# Reading the interface between a minibinder and an ORF2/G2P protein

The starting design is an 88-residue minibinder with three helices. The first two lie against a helical stretch near the target's N-terminus, while a loop and the third helix reach toward nearby strands. The target is a replication-associated protein ORF2/G2P domain-containing protein from Gammaproteobacteria.

Target sequence: MSLAESDEQLCQLLTTQFNQSGVRLQSQAYADLLRRSSWQQFWTLTFRPTNSGSNGSMHPEAADKAFRFFVSSINRSLYGRVWSKRSHCGIQWARGQEWHRDGRLHFHAVVAAPDEDINRLMSRYEWHEFWYREFGRNRIEAPRSQMDITGYVSKYVSKGGEVDVSRNFGAWVPPKIDYSPRPEQGALITGDSGK

Starting binder: GLKFKPDPNAKLKPLTPAMQVVVDTAVRSTLEILEKYKGRYDPRNERVVAIATEGYLKVVGFDRIGIKTPRYKNVALSIYQEVLRRVA

This is the structural model for those sequences.
């Protein structure tokens, strides 16, 4: 058997074996990591076709930069121009990716502020409008229970593929929040037009 | 060819918690599969381990969102070196 033929057979075997268990193991490990923290807000962030540089699809690096720009803008609003020099270094986040059938990327994230509930610090409506104006449709939601957080992490954030976390993840423990009933996020008031 | 240069002696950078999950699960999965197939593939063969490293990252989609040269290479090297260390 030639080396090239042997390598091809190995690649096929590995692909089959990794598909059977590797994705599930990684998703479970991410869920376990993120479940140890106390999250305060959920983000579902999408991109309209006109935000991309080609054929209506946004390049993954551009999507990553858009996400980081959003986080930076929130941090500047909450903690000032030099928020990265603060001891907490801004909000914590964990972000998962989801690929739609047309190849477009969606982000799902869980978010927490230092010292208090981010939902008291920021207007969900104003930041929904910020992302909508800049990039596309989105939802910014507050959890209704700890089970709500656990479910969101398991179903959306840690689901297969890549998860990324903020630099300050683990540097401090986010405060648990009061899950008393609260108004729905501003994202629920966006019309069907999505503009 | 391979998207990273397999180098058992390359200097590794610290991993974020998210990257550590990828490396830990990759190492675990690879060792289990190589043990299962050790009669067919030598688990100490550096080319076998390099192919497995890239295969794992492709299957979990790590190479789909911004394969940034330094980030991808550091994670791939971290997996590669740890598997080689454990099978030695």
């Amino acid at each position: 058997m030639s080396l090239a033929e042997s390598d091809e057979q190995l690649c096929q075997l590995l692909t089959t074996q990794f598909n059977q268990s590797g994705v599930r193991l990684q998703s479970q490990a991410y869920a376990d990591l993120l479940r140890r923290s106390s999250w305060q807000q959920f983000w579902t962030l999408t991109f309209r076709p006109t935000n991309s540089g080609s054929n209506g699809s946004m390049h993954p690096e551009a999507a990553d930069k858009a996400f980081r720009f959003f986080v930076s803008s929130i941090n500047r609003s909450l903690y000032g121009r030099v928020w990265s020099k603060r001891s907490h270094c801004g909000i914590q986040w964990a972000r998962g990716q989801e690929w739609h059938r047309d190849g477009r990327l969606h982000f799902h994230a869980v978010v927490a502020a230092p010292d208090e509930d981010i939902n008291r610090l920021m207007s969900r409506y104003e930041w929904h409008e910020f992302w909508y104006r800049e990039f596309g449709r989105n939802r910014i939601e507050a959890p209704r229970s700890q089970m709500d957080i656990t479910g969101y992490v398991s179903k959306y954030v840690s689901k297969g593929g890549e998860v990324d976390v903020s630099r300050n993840f683990g540097a401090w423990v986010p405060p648990k929040i009061d899950y008393s009933p609260r108004p729905e996020q501003g994202a629920l008031i966006t019309g069907d037009s999505g503009k | 060819g391979l998207k990273f240069k397999p180098d058992p002696n390359a200097k590794l950078k610290p991993l974020t918690p998210a990257m550590q999950v990828v490396v830990d699960t990759a190492v675990r999965s690879t060792l289990e599969i190589l043990e299962k197939y050790k009669g067919r593939y030598d688990p100490r063969n550096e080319r076998v381990v390099a192919i497995a490293t890239e295969g794992y990252l492709k299957v979990v989609g790590f190479d789909r969102i911004g394969i940034k040269t330094p980030r991808y290479k550091n994670v791939a090297l971290s997996i590669y070196q740890e598997v080689l260390r454990r099978v030695a």

Every complex here is modelled, and every binding outcome is a prediction drawn from those models, not a measurement. Each mutant is compared with the template, the best design up to that point.

## 1. I33F

Q: What does I33F do in the binder's first helix?

A: The mutant is predicted to bind far worse. Binder I33 rests against target Q17 and F18, but with the larger phenylalanine the binder has no reliable placement. The ring may be hard to accommodate in this template, which stays unchanged.

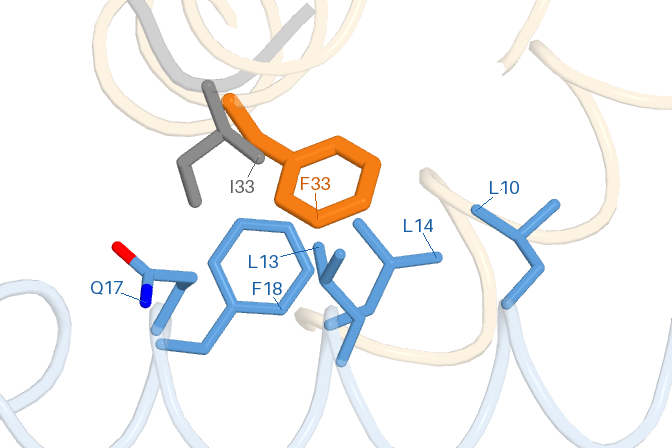
I33F overlaid on the template's pose, with the old side chain gray, the new one orange, and target residues including L14, Q17 and F18 blue. Here and below, any dashes link polar atoms that lie close in one sampled model; some don't hold up in repeat predictions, and the text doesn't count them.

## 2. V59Y

Q: How does V59Y fare in the second helix?

A: Its predicted effect is strongly negative. Binder V59 nestles among target T15, F18 and N19, whereas the mutant yields no trustworthy complex. A compact side chain probably suits this helical surface better than a long aromatic one, and valine stays.

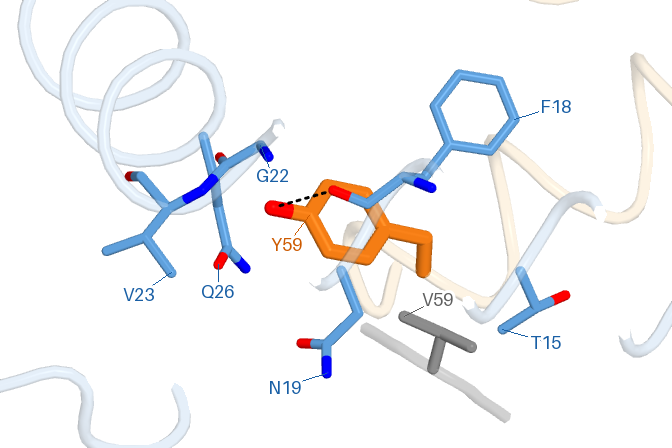
V59Y with target residues including T15, F18 and N19.

## 3. V60N

Q: What about V60N, one position along?

A: The modelled interface deteriorates. Binder V60 touches target V23 and Q26 and shares a backbone hydrogen bond with target G161. Asparagine keeps only the Q26 contact, and binder Y56 loses target G22. A polar amide seems a poor partner for the nonpolar V23, so the change is dropped.

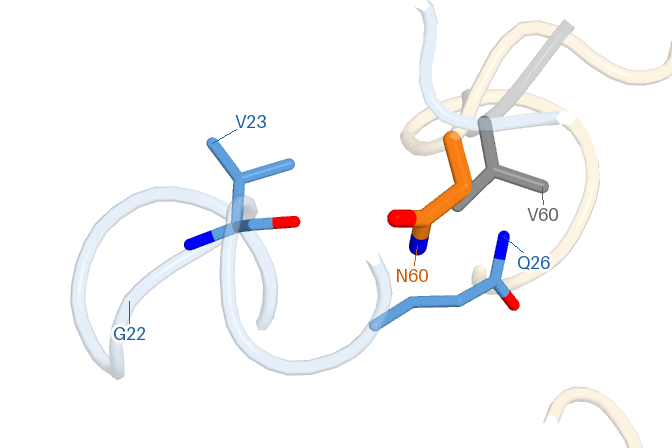
V60N with target G22, V23 and Q26.

## 4. V21I/T25S

Q: What happens with V21I/T25S, both in the first helix?

A: The pair is predicted to diminish binding sharply. Binder V21 lies against target A29 and Y30, while binder T25 touches target L25 and hydrogen-bonds to Q26. Isoleucine adds a carbon, and serine keeps the hydroxyl but sheds a methyl group. Either could upset a close fit, but the mutant's placement is too uncertain to tell. Neither is kept.

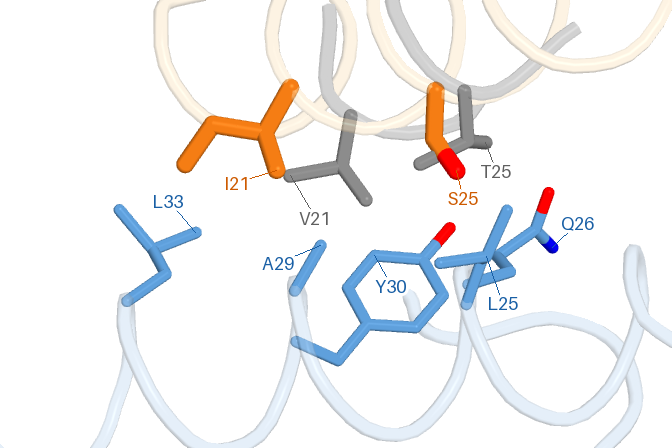
V21I/T25S overlaid on the template's pose, with target L25, Q26, A29, Y30 and L33.

## 5. K68Q/R71G

Q: How does the binder respond to K68Q/R71G, in a loop and the third helix?

A: This is computed to be highly unfavorable. Binder R71 forms salt bridges with target E162 and D164, while binder K68 only grazes target E61 and D64. The mutant has no dependable pose and is set aside. Lost charge pairing is a plausible cause, though glycine can also loosen a helix and the two changes cannot be separated.

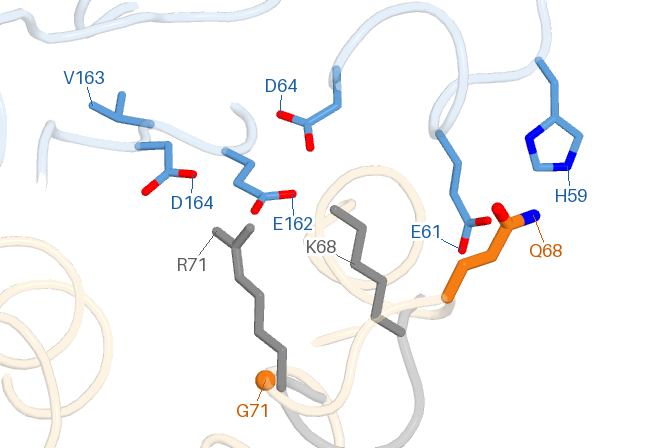
K68Q/R71G overlaid on the template's pose, with target residues including E61, D64, E162 and D164.

## 6. T25S/R47E

Q: What does T25S/R47E do across the first two helices?

A: The mutant is predicted to bind much worse. Serine trims binder T25 where it meets target L25 and Q26. Glutamate reverses the charge of binder R47, which forms a salt bridge with target D7, so repulsion may contribute. No convincing complex emerges, neither change can be blamed alone, and the template stands.

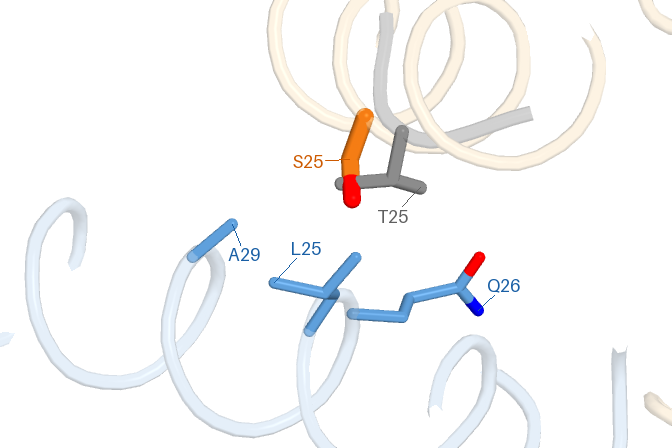
T25S overlaid on the template's pose, with target L25, Q26 and A29.

## 7. T25L/K36T

Q: And T25L/K36T, within the first helix?

A: The predicted effect is markedly negative. Leucine cannot reproduce the hydrogen bond from binder T25 to target Q26, while binder K36 merely brushes target Q17. That makes position 25 the likelier culprit, although it is not changed alone and the mutant cannot be placed with confidence. Both original residues remain.

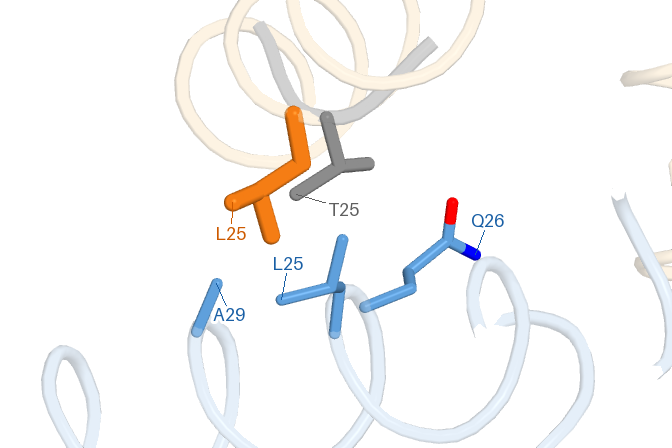
T25L overlaid on the template's pose, with target L25, Q26 and A29.

## 8. A18L

Q: What follows from A18L, near the start of the first helix?

A: The modelled interface deteriorates severely. Binder A18 sits against target D164 and V165, with a backbone hydrogen bond to target Y30. Leucine instead meets target L33 and F169, and the binder shifts. Its P17, Y56 and F62 lose target F169, G22 and E162, respectively. The new hydrophobic contacts apparently do not repay those losses, so alanine stays.

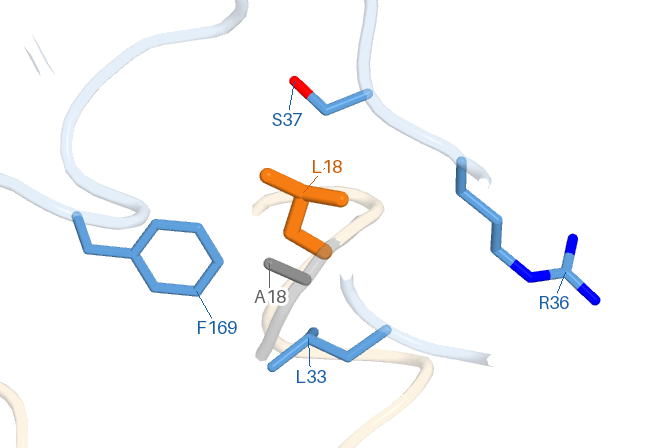
A18L with the old binder overlaid on the new pose, beside target L33, R36, S37 and F169.

## 9. T16N

Q: What does T16N do in the loop before the first helix?

A: It is predicted to boost binding greatly. Binder T16 has no lasting target contact, but asparagine hydrogen-bonds to target D164 and touches V165. Binder A18 trades its hydrogen bond to target Y30 for packing against Y30 and V163, and binder V22 gains target Q26. The amide reaches farther than threonine's hydroxyl and probably anchors this end of the helix. T16N enters the template.

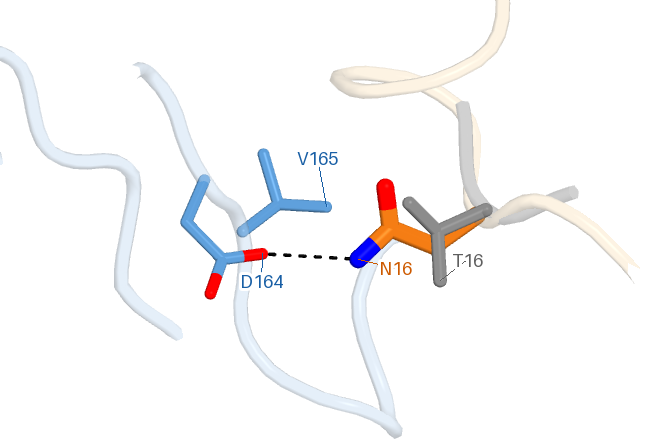
T16N with target D164 and V165.

## 10. I33Y/I51M

Q: How does I33Y/I51M fare in the first and second helices?

A: The pair is computed to be very unfavorable. Binder I33 contacts target Q17 and F18, and binder I51 contacts target D7 and L10. Both replacements are longer, and tyrosine brings a hydroxyl that can be costly to bury. Without a reliable mutant pose the cause remains open, and both isoleucines stay.

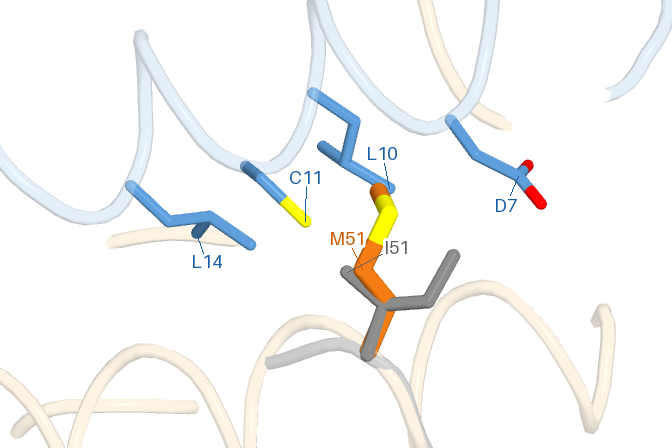
I51M overlaid on the template's pose, with target D7, L10, C11 and L14.

## 11. N16Y

Q: What happens with N16Y, in the binder's opening loop?

A: The mutant is predicted to bind far worse. Binder N16 holds target D164 and V165, whereas tyrosine lands on target G170 and A171 in a different binding pose. Since both threonine and tyrosine trail asparagine, the amide's particular geometry seems to matter. The template keeps N16.

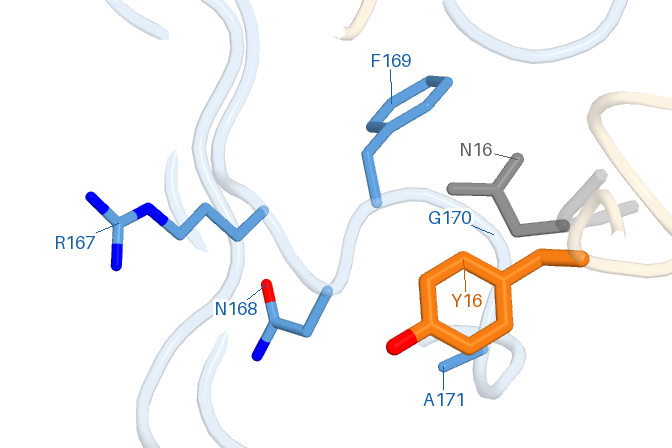
N16Y with the old binder overlaid on the new pose, beside target residues including F169, G170 and A171.

## 12. I33F

Q: What does I33F do in the first helix of the current template?

A: This time the modelled interface improves. Isoleucine touches target Q17 and F18, while phenylalanine keeps Q17 and spreads over target L10, L13 and L14, a nonpolar patch suited to its ring. Binder R40 gains a hydrogen bond to target Q9, though binder Y37 loses target Q17.

Only T16N distinguishes this from mutant 1, so the value of the ring depends on its background. Perhaps the anchored loop steadies the helix enough for it to settle. I33F is carried forward.

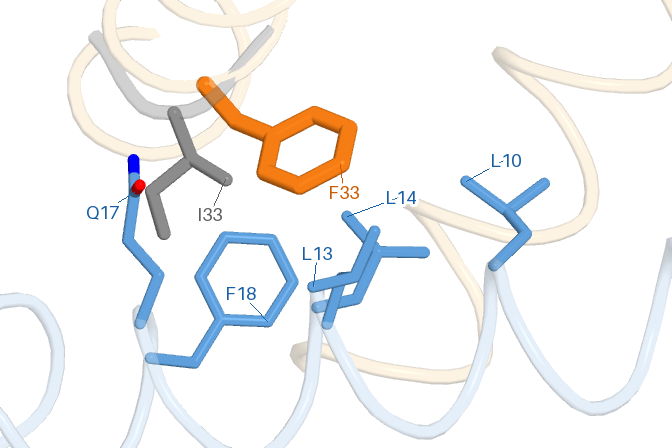
I33F with target L10, L13, L14, Q17 and F18.

## 13. M19D/R44K

Q: What comes of M19D/R44K, in the first helix and the loop after it?

A: The predicted effect is positive. Binder M19 leans on target D164, while aspartate only skims target V163. Binder position 44 has no steady contact before or after. Elsewhere, binder V22, T69 and R71 gain packing against target Y30, E61 and E162, respectively, and R71 no longer sits near the like-charged target R68. The benefit may therefore be indirect, and neither change can claim it alone. Both join the template.

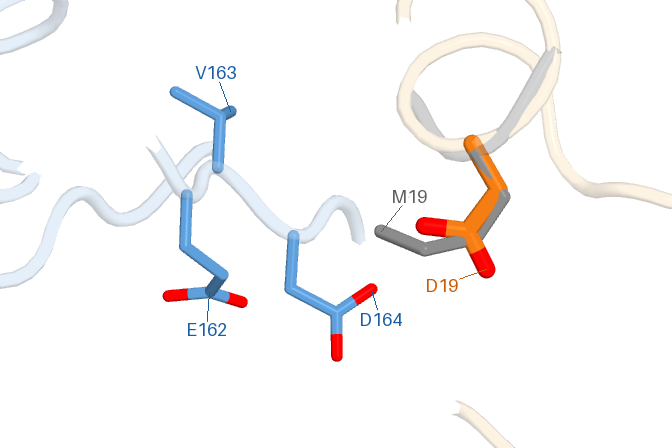
M19D with target E162, V163 and D164.

## 14. I65G

Q: What about I65G, in the loop after the second helix?

A: Predicted binding is about the same. Binder I65 rests on target E162, while glycine makes only glancing contact with target P60, Q97 and E162. Binder A18 regains its backbone hydrogen bond to target Y30 as binder V22 loses contact with that residue. The isoleucine side chain appears to contribute little, but the template is unchanged.

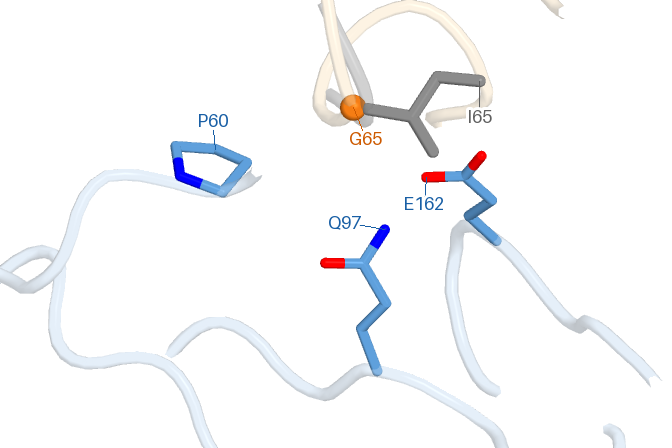
I65G with target P60, Q97 and E162.

## 15. A18F

Q: How does A18F fare in the first helix?

A: The change is computed to be roughly neutral. Binder A18 contacts target V163, D164 and V165, and phenylalanine gives up D164 while adding target Y30, L33, L34 and F169. Other gains include a hydrogen bond from binder S29 to target S21, but binder P17 and V59 lose target L33 and N19, respectively. These may cancel out, and alanine stays. Size alone evidently cannot explain the result for A18L, which comes from a different template.

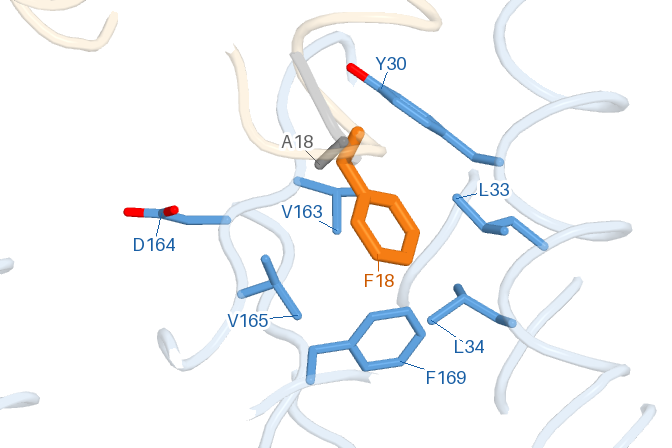
A18F with target residues including Y30, L33, L34, V165 and F169.

## What this target wants from a binder

The best design is mutant 13, carrying T16N/M19D/I33F/R44K. It is predicted to bind far better than the start, and its interface is modelled with confidence.

Final binder: GLKFKPDPNAKLKPLNPADQVVVDTAVRSTLEFLEKYKGRYDPKNERVVAIATEGYLKVVGFDRIGIKTPRYKNVALSIYQEVLRRVA

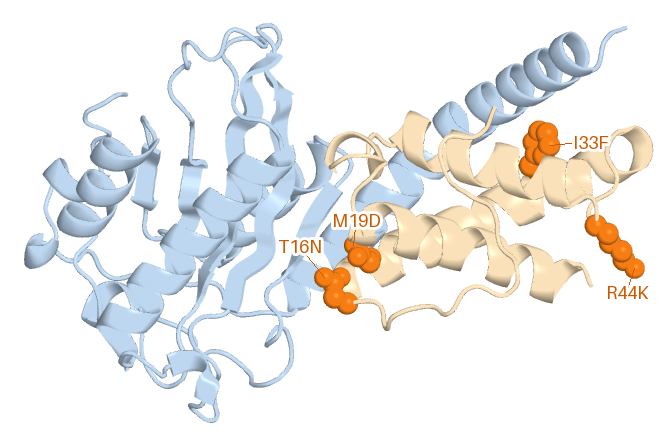
The final complex, with the target pale blue, the binder pale orange, and side chains that differ from the start as orange spheres.

Along the target's helices, the predictions favor closely fitted nonpolar side chains. That means valine at binder positions 59 and 60, and phenylalanine at 33 against the target's leucines, provided binder N16 is present. They also favor keeping binder V21, T25, R47 and I51, although that evidence comes only from paired changes.

At the target's acidic strand, the predictions favor asparagine at binder position 16 to hydrogen-bond with target D164, and probably arginine at 71 to pair with target E162 and D164. Binder D19 and K44 are favored together. In the final background, binder position 18 accepts alanine or phenylalanine, and 65 tolerates glycine.

The predictions argue against tyrosine at binder positions 16 or 59, asparagine at 60 and, at least in the starting background, leucine at 18. They also suggest caution with any change that removes the binder's salt bridges or the hydrogen bond from its T25 to target Q26.